# Fitting a minibinder to a MoaD/ThiS family protein

The surface covered by the binder lay mostly on the strands and loops of a MoaD/ThiS family protein from a Thermotogota bacterium. It combined exposed aromatic and aliphatic side chains with glycine-rich loops and several charged groups. The binder, 77 residues long, met it with two helices and a pair of strands.

Target sequence: MKVRFGGSVRNLLGVKELVVTSTSLNDIFREISDKISKEVQLELDYEEESTYLVIHNNGKVLKSWVVALYNGDSILASGQTNFSQDGELSILIPVGGG

Starting binder sequence: QPPPSLEEASEAVDILFDVAEKYQGKIAKHWEPAGKGGNVMQPSKRVRRTYLEMAKLAKEVGMSEKELEAFVRKNIQ

Folding the sequences together gives this model.
């Protein structure tokens, strides 16, 4: 399964895309963390209609609002947490320049 | 709802990436604390919903980059 990163996510993680073999959302992000040597998680809050990319680096935690899409569909809207190996997961930060 | 082709999904995502990069400063103006007393900021609820709707419009309606930009301008400020 391909995982794509857009906007400032590329700079935060140091990669544009990865290929993972995991199919559950939690396992996918565990595999990503291993590949980039940074602890990265995806946190979903259905009540706030929000998804967060959570990055741990040297005791600091960066939490950034993202849009997470599976084959173009919002995983918040679908509620999907398990995916096909043929699919594509995309993580997009609407970059807040601050 | 039928799954899109990988190419169709990728094109919609590319359009979303381009629009997001163009409007990043505007989105930043609508940030609010995330969670309870959090150390993180997030877009307002209106902006969050606008972004989720953009993803749907790009994929299901096939809106162009210009059309999505106009949508953003109308719904964010």

Every structure and effect on binding described here is a model's prediction, plausible but unmeasured. Each design was made by changing the best binder so far, the running best, and was compared with it.

## A9R/E21K

In the binder's first helix, Ala9 packed against the target's Asn71, while Glu21 grazed the target's Gly7. With arginine and lysine in their places, predicted binding was greatly reduced, and the model could not place the binder reliably. Arginine may have been too large for the alanine's space, but the charge reversal at position 21 could also have been responsible.

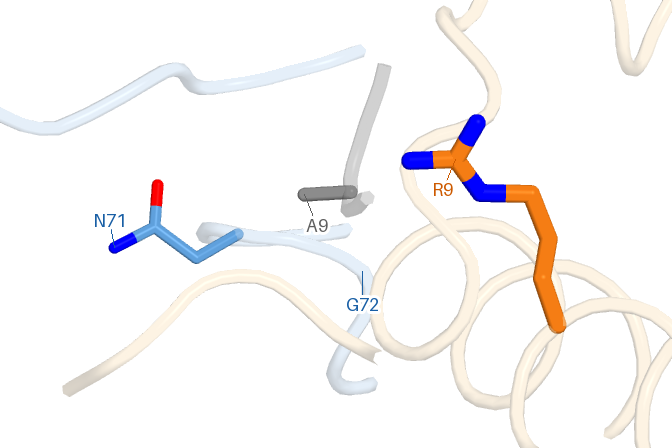
A9R beside the target's Asn71 and Gly72, with the old side chain gray, the new one orange and target residues blue. The close-ups each come from a single predicted structure, whose polar contacts are dashed; the text goes by what most predictions agree on, which may be fewer bonds.

## R48S

Arg48, in the binder's second helix, formed a salt bridge with the target's Glu48, hydrogen-bonded to that residue's backbone and to Ser50, and lay against Trp65. Serine here greatly reduced predicted binding and left the pose uncertain. Short and uncharged, it presumably could replace neither arginine's reach nor its pairing with the acid.

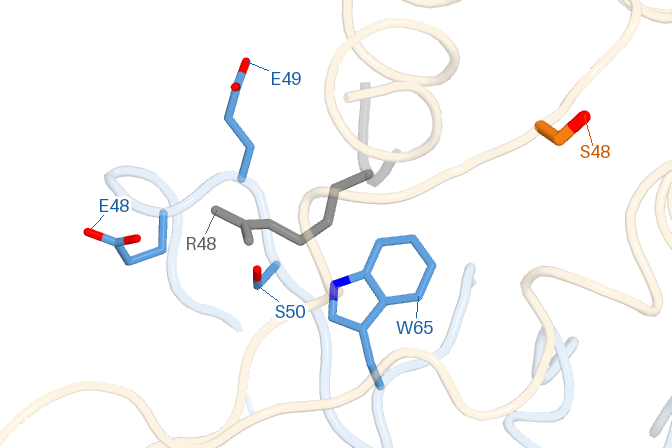
R48S with the target's Glu48, Glu49, Ser50 and Trp65.

## Q1S

Gln1, at the binder's N-terminus, had no lasting contact with the target. Predicted binding was essentially unchanged by serine, which also stayed clear of the surface. Elsewhere, the binder's Tyr51 lost its packing on the target's Val67. The starting design remained the running best.

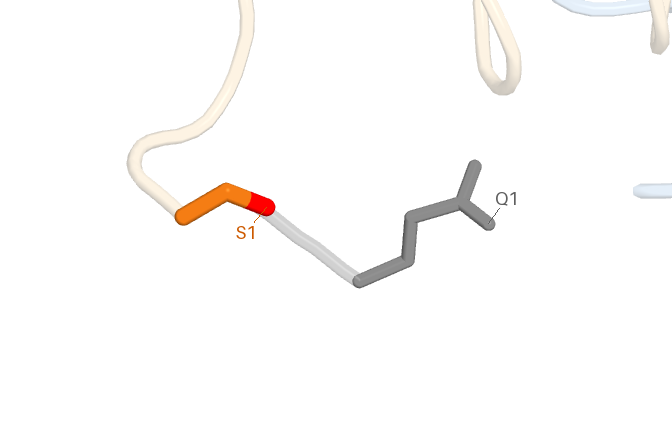
Q1S, with no target residue close enough to be drawn.

## P4D

Pro4 sat in the loop before the binder's first helix and likewise made no persistent target contact. When it became aspartate, predicted binding was sharply reduced, with no dependable pose. The contacts did not explain this result.

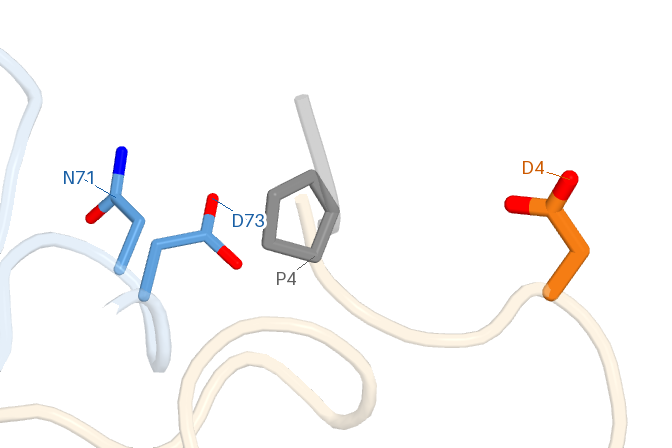
P4D with the target's Asn71 and Asp73.

## A9L/L16I/A55E

The binder's Ala9 rested on the target's Asn71, Leu16 brushed the target's Leu69 and Leu92, and Ala55, in the second helix, packed on Leu69. Replacing them with leucine, isoleucine and glutamate reduced predicted binding and left the placement in doubt. Larger side chains may have crowded both alanine sites, and a carboxylate is a poor neighbor for leucine, but no single change could be blamed.

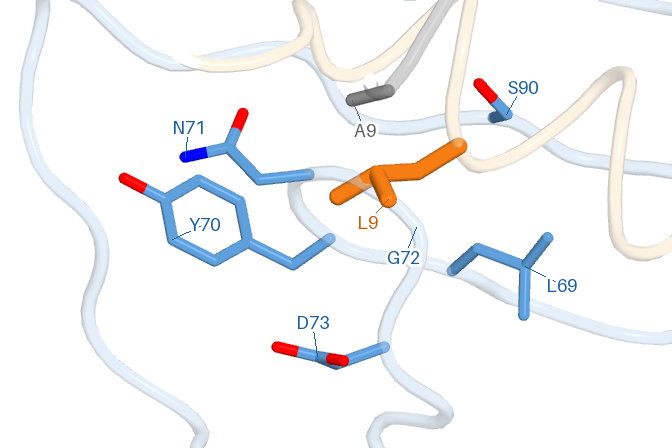
A9L near the target's Leu69, Tyr70, Asn71, Gly72, Asp73 and Ser90.

## Q42I

Gln42, on the binder's second strand, hydrogen-bonded to the target's Tyr52 and packed against both that ring and Trp65. Predicted binding was reduced with isoleucine, and no reliable pose emerged. Isoleucine cannot make the side-chain hydrogen bond, and its shape may have fitted these rings poorly in this setting.

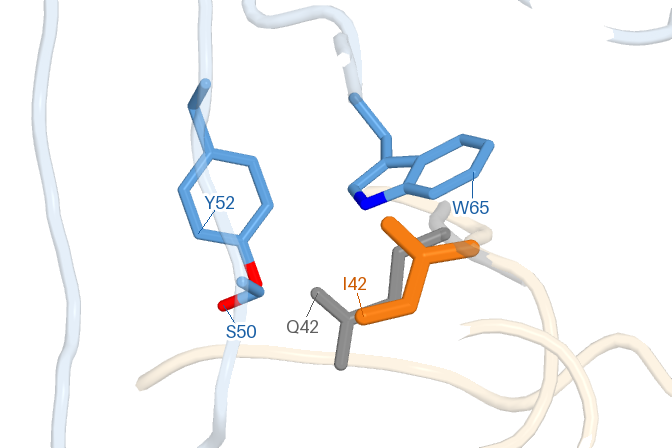
Q42I with the target's Ser50, Tyr52 and Trp65.

## P4H

The binder's Pro4, which had no regular partner on the target, was changed to histidine. Again predicted binding was greatly reduced and the pose was unresolved. Since two quite different replacements behaved alike, the likelier cause was loss of the proline itself, whose ring restricts the backbone and may have organized the start of the helix.

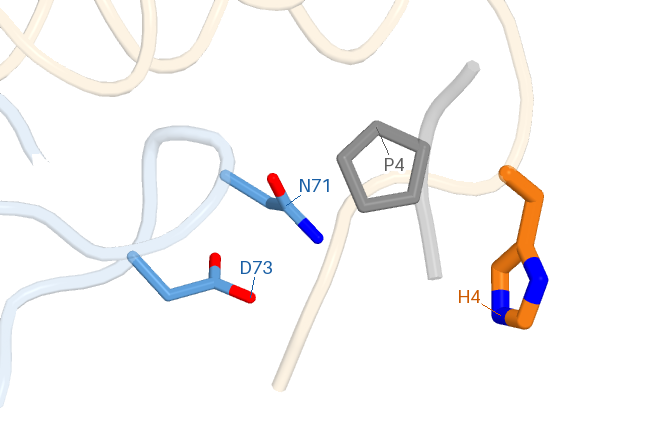
P4H with the target's Asn71 and Asp73.

## R48Q/A55V

The binder's Arg48 engaged the target's Glu48, Ser50 and Trp65, and its Ala55 lay on the target's Leu69. Glutamine and valine at these positions gave reduced predicted binding, without a trustworthy pose. Glutamine can donate hydrogen bonds but cannot form a salt bridge, while branched valine is bulkier than alanine and less suited to a helix. Either could have contributed.

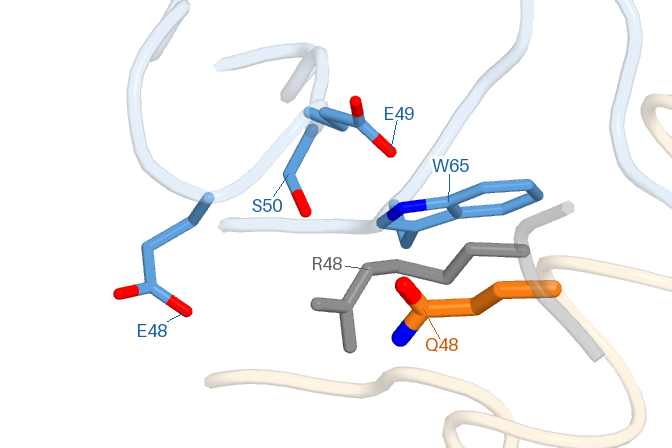
R48Q with the target's Glu48, Glu49, Ser50 and Trp65.

## A28E/R48V/A55E

Ala28, in the binder's first helix, only skimmed the target's Gly96. It became glutamate, Arg48 (paired with the target's Glu48) became valine, and Ala55 (on the target's Leu69) became glutamate. Predicted binding was heavily reduced, and the binder had no clear placement. Losing the arginine was a plausible cause, given R48S, although two new acids beside nonpolar surface may have added to the cost.

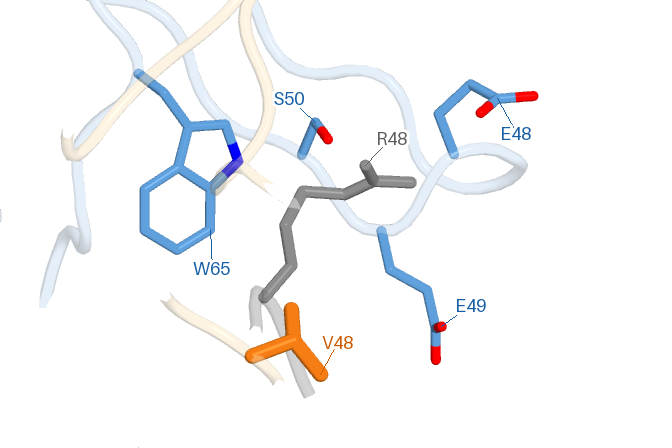
R48V with the target's Glu48, Glu49, Ser50 and Trp65.

## W31F

Trp31, on the binder's first strand, packed against the target's Gly96. With phenylalanine, predicted binding was improved, and this design became the running best.

The smaller ring packed instead on the target's Trp65 and Val95. Nearby, the binder's Val40 gained contact with the target's Tyr52, while Gln42 stopped packing on that ring but kept its hydrogen bond. Phenylalanine probably fitted better against these hydrophobic side chains, which offer more surface to bury than a glycine.

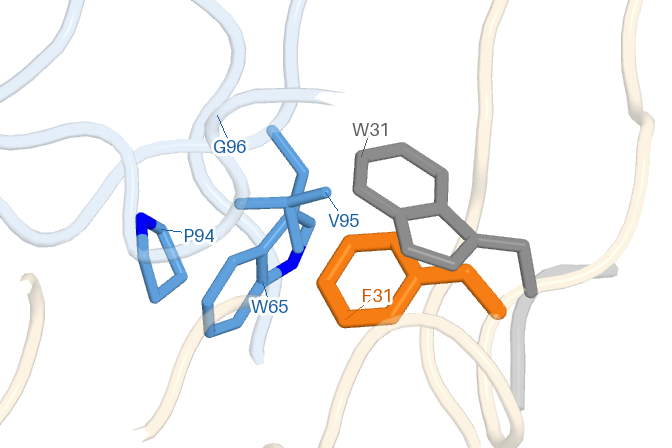
W31F with the target's Trp65, Pro94, Val95 and Gly96.

## Q42V/Y51L

The binder's Gln42 now hydrogen-bonded to the target's Tyr52, while Tyr51, in the second helix, packed on the target's Val67 and Pro94. Valine and leucine together improved predicted binding, and both were carried forward with Phe31.

Val42 packed on the target's Tyr52 and Trp65, and Leu51 on Trp65 and Pro94. The binder's Gln24 and Ala28 gained contacts with the target's Gly96 and Val95, respectively, and its Lys45 formed a salt bridge with the target's Glu48, although its Val13 left the target's Ser90.

Compact nonpolar side chains may have allowed a closer fit around the target's Trp65. The hydrogen bond was evidently dispensable here, so the contrast with Q42I could reflect side-chain size or the altered neighbors at 31 and 51. Neither change could be credited alone.

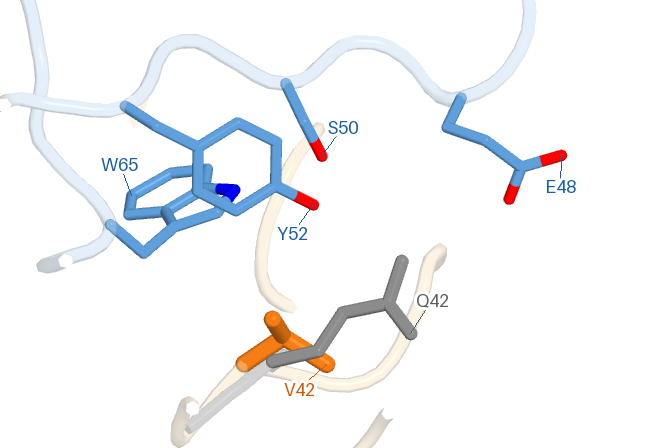
Q42V with the target's Glu48, Ser50, Tyr52 and Trp65.

## L16S/I27L

Along the binder's first helix, Leu16 lightly touched the target's Leu69, and Ile27 packed on the target's Val95. Serine and leucine left predicted binding much reduced and the pose uncertain. Serine removed hydrophobic bulk that may have supported the binder's own fold, while leucine altered the shape facing the valine. Their effects could not be separated.

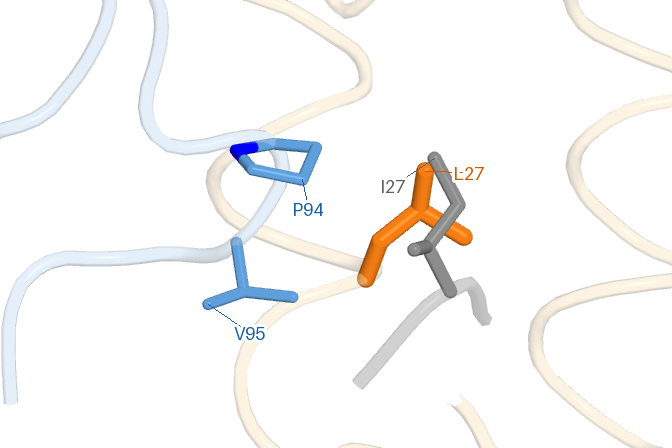
I27L with the target's Pro94 and Val95.

## F17W/A20M/V72L

In the binder's first helix, Phe17 packed on the target's Phe5, Gly6, Ser90 and Leu92, and Ala20 on Leu92. Val72, in its third helix, had no sustained target contact. Tryptophan, methionine and leucine improved predicted binding, making a new running best.

Trp17 covered the target's Gly6, Gly7, Leu92 and Ile93, and Met20 reached from Leu92 to Pro94; the binder's Leu72 remained off the interface. The binder's Val13 gained packing on the target's Leu69 and Leu92, while its Gln24 lost Gly96 and its Ile27 lost Val95. Glycines leave room for a broad ring, and flexible methionine can follow an uneven nonpolar surface. Better coverage was thus a likely explanation, though no change was tested separately.

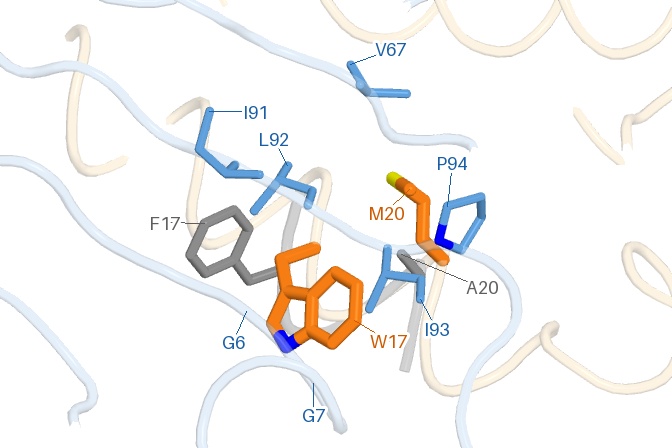
F17W/A20M with the target's Gly6, Gly7, Leu92, Ile93 and Pro94.

## E53K/V61K

Neither Glu53 nor Val61, in the binder's second helix, consistently touched the target. Lysine at both left predicted binding about the same. The lysines found no partners either, which probably explained why the added positive charge mattered little.

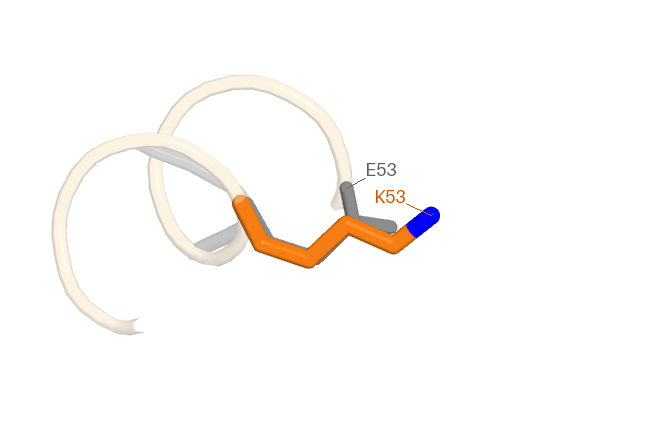
E53K, with no target residue near enough to be shown.

## K26V/A34K/V61K

The binder's Lys26 (first helix), Ala34 (first strand) and Val61 all lacked stable target contacts. With valine, lysine and lysine, respectively, predicted binding was practically unchanged. Only Lys34 reached the target, grazing its Glu48 and Tyr52, apparently too lightly to matter.

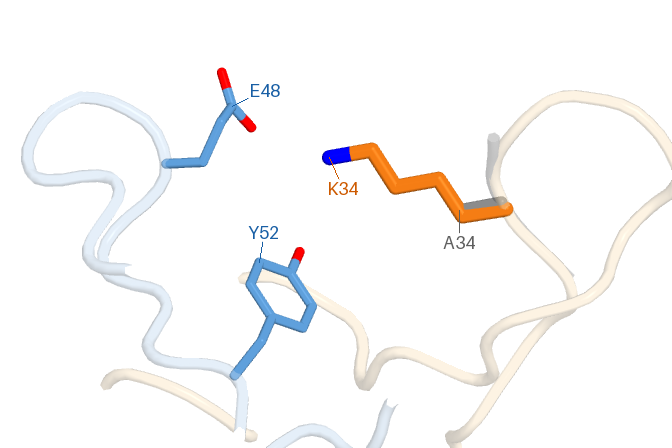
A34K with the target's Glu48 and Tyr52.

## A34K

The binder's Ala34, which stood clear of the target, was changed to lysine on its own. Predicted binding held level, and the running best was retained. Lys34 did form a salt bridge with the target's Glu48, but that acid already paired with the binder's Arg48. An extra ion pair may barely repay the cost of shedding water and restraining a flexible side chain.

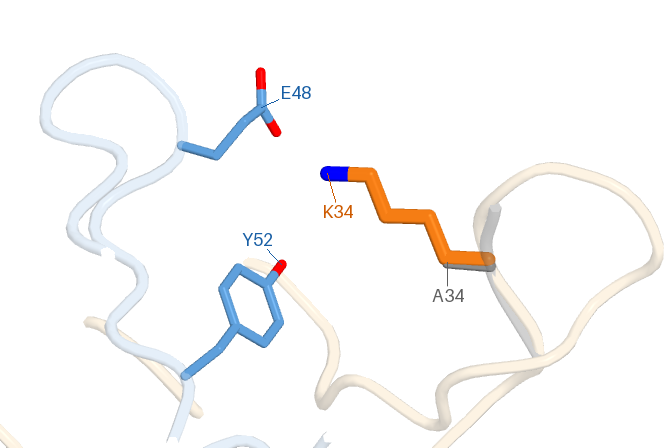
A34K alongside the target's Glu48 and Tyr52.

## K59E

Lys59, in the binder's second helix, lay along the target's loop from Asn71 to Asp73, hydrogen-bonding to the Asn71 backbone and forming a salt bridge with Asp73. Glutamate reduced predicted binding.

Glu59 kept only the packing on the target's Gly72 and brought a like charge close to Asp73, already near the binder's Glu60. The binder's Leu6 also lost the target's Asn71 and Asp86. Its Trp17 traded the target's Ile93 for Arg10, and its Ile27 regained Val95. Replacing attraction with repulsion probably loosened the hold on this loop.

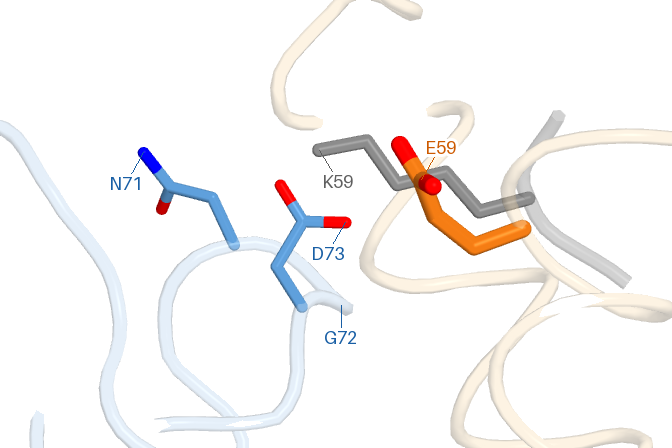
K59E with the target's Asn71, Gly72 and Asp73.

## What the target wants from a binder

The best design carried F17W/A20M/W31F/Q42V/Y51L/V72L. Its predicted binding was greatly improved over the start, and its interface was modelled with confidence.

Final binder sequence: QPPPSLEEASEAVDILWDVMEKYQGKIAKHFEPAGKGGNVMVPSKRVRRTLLEMAKLAKEVGMSEKELEAFLRKNIQ

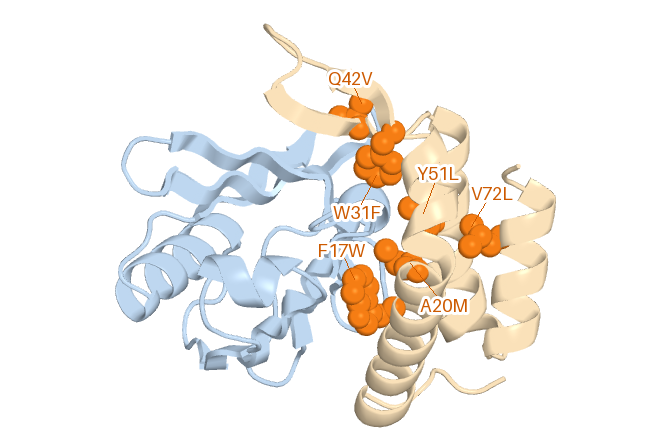
The final complex, with the target pale blue, the binder pale orange and side chains that differ from the start as orange spheres.

The predictions favored nonpolar coverage fitted to each site. Around the target's Tyr52, Trp65, Pro94 and Val95, that meant smaller side chains: the binder's Phe31 and the Val42/Leu51 pair. Over the target's Gly6, Gly7 and Leu92 to Pro94, it meant the larger Trp17 and Met20, supported by Val13 and Leu16, although these enlargements were tested only together with V72L.

The predictions also favored long, positive side chains at binder positions 48 and 59, facing the target's Glu48 and Asp73. The binder's Asp14 and Arg49 kept salt bridges with the target's Arg4 and Glu49 but were never varied. Extra lysines at 34, 53 and 61 brought no computed benefit.

The changes to avoid, by these predictions, were replacing the binder's Pro4 or Arg48 and putting an acid at 59. Enlarging Ala9 or Ala55 and replacing Leu16 were also disfavored, though that evidence came only from combined changes.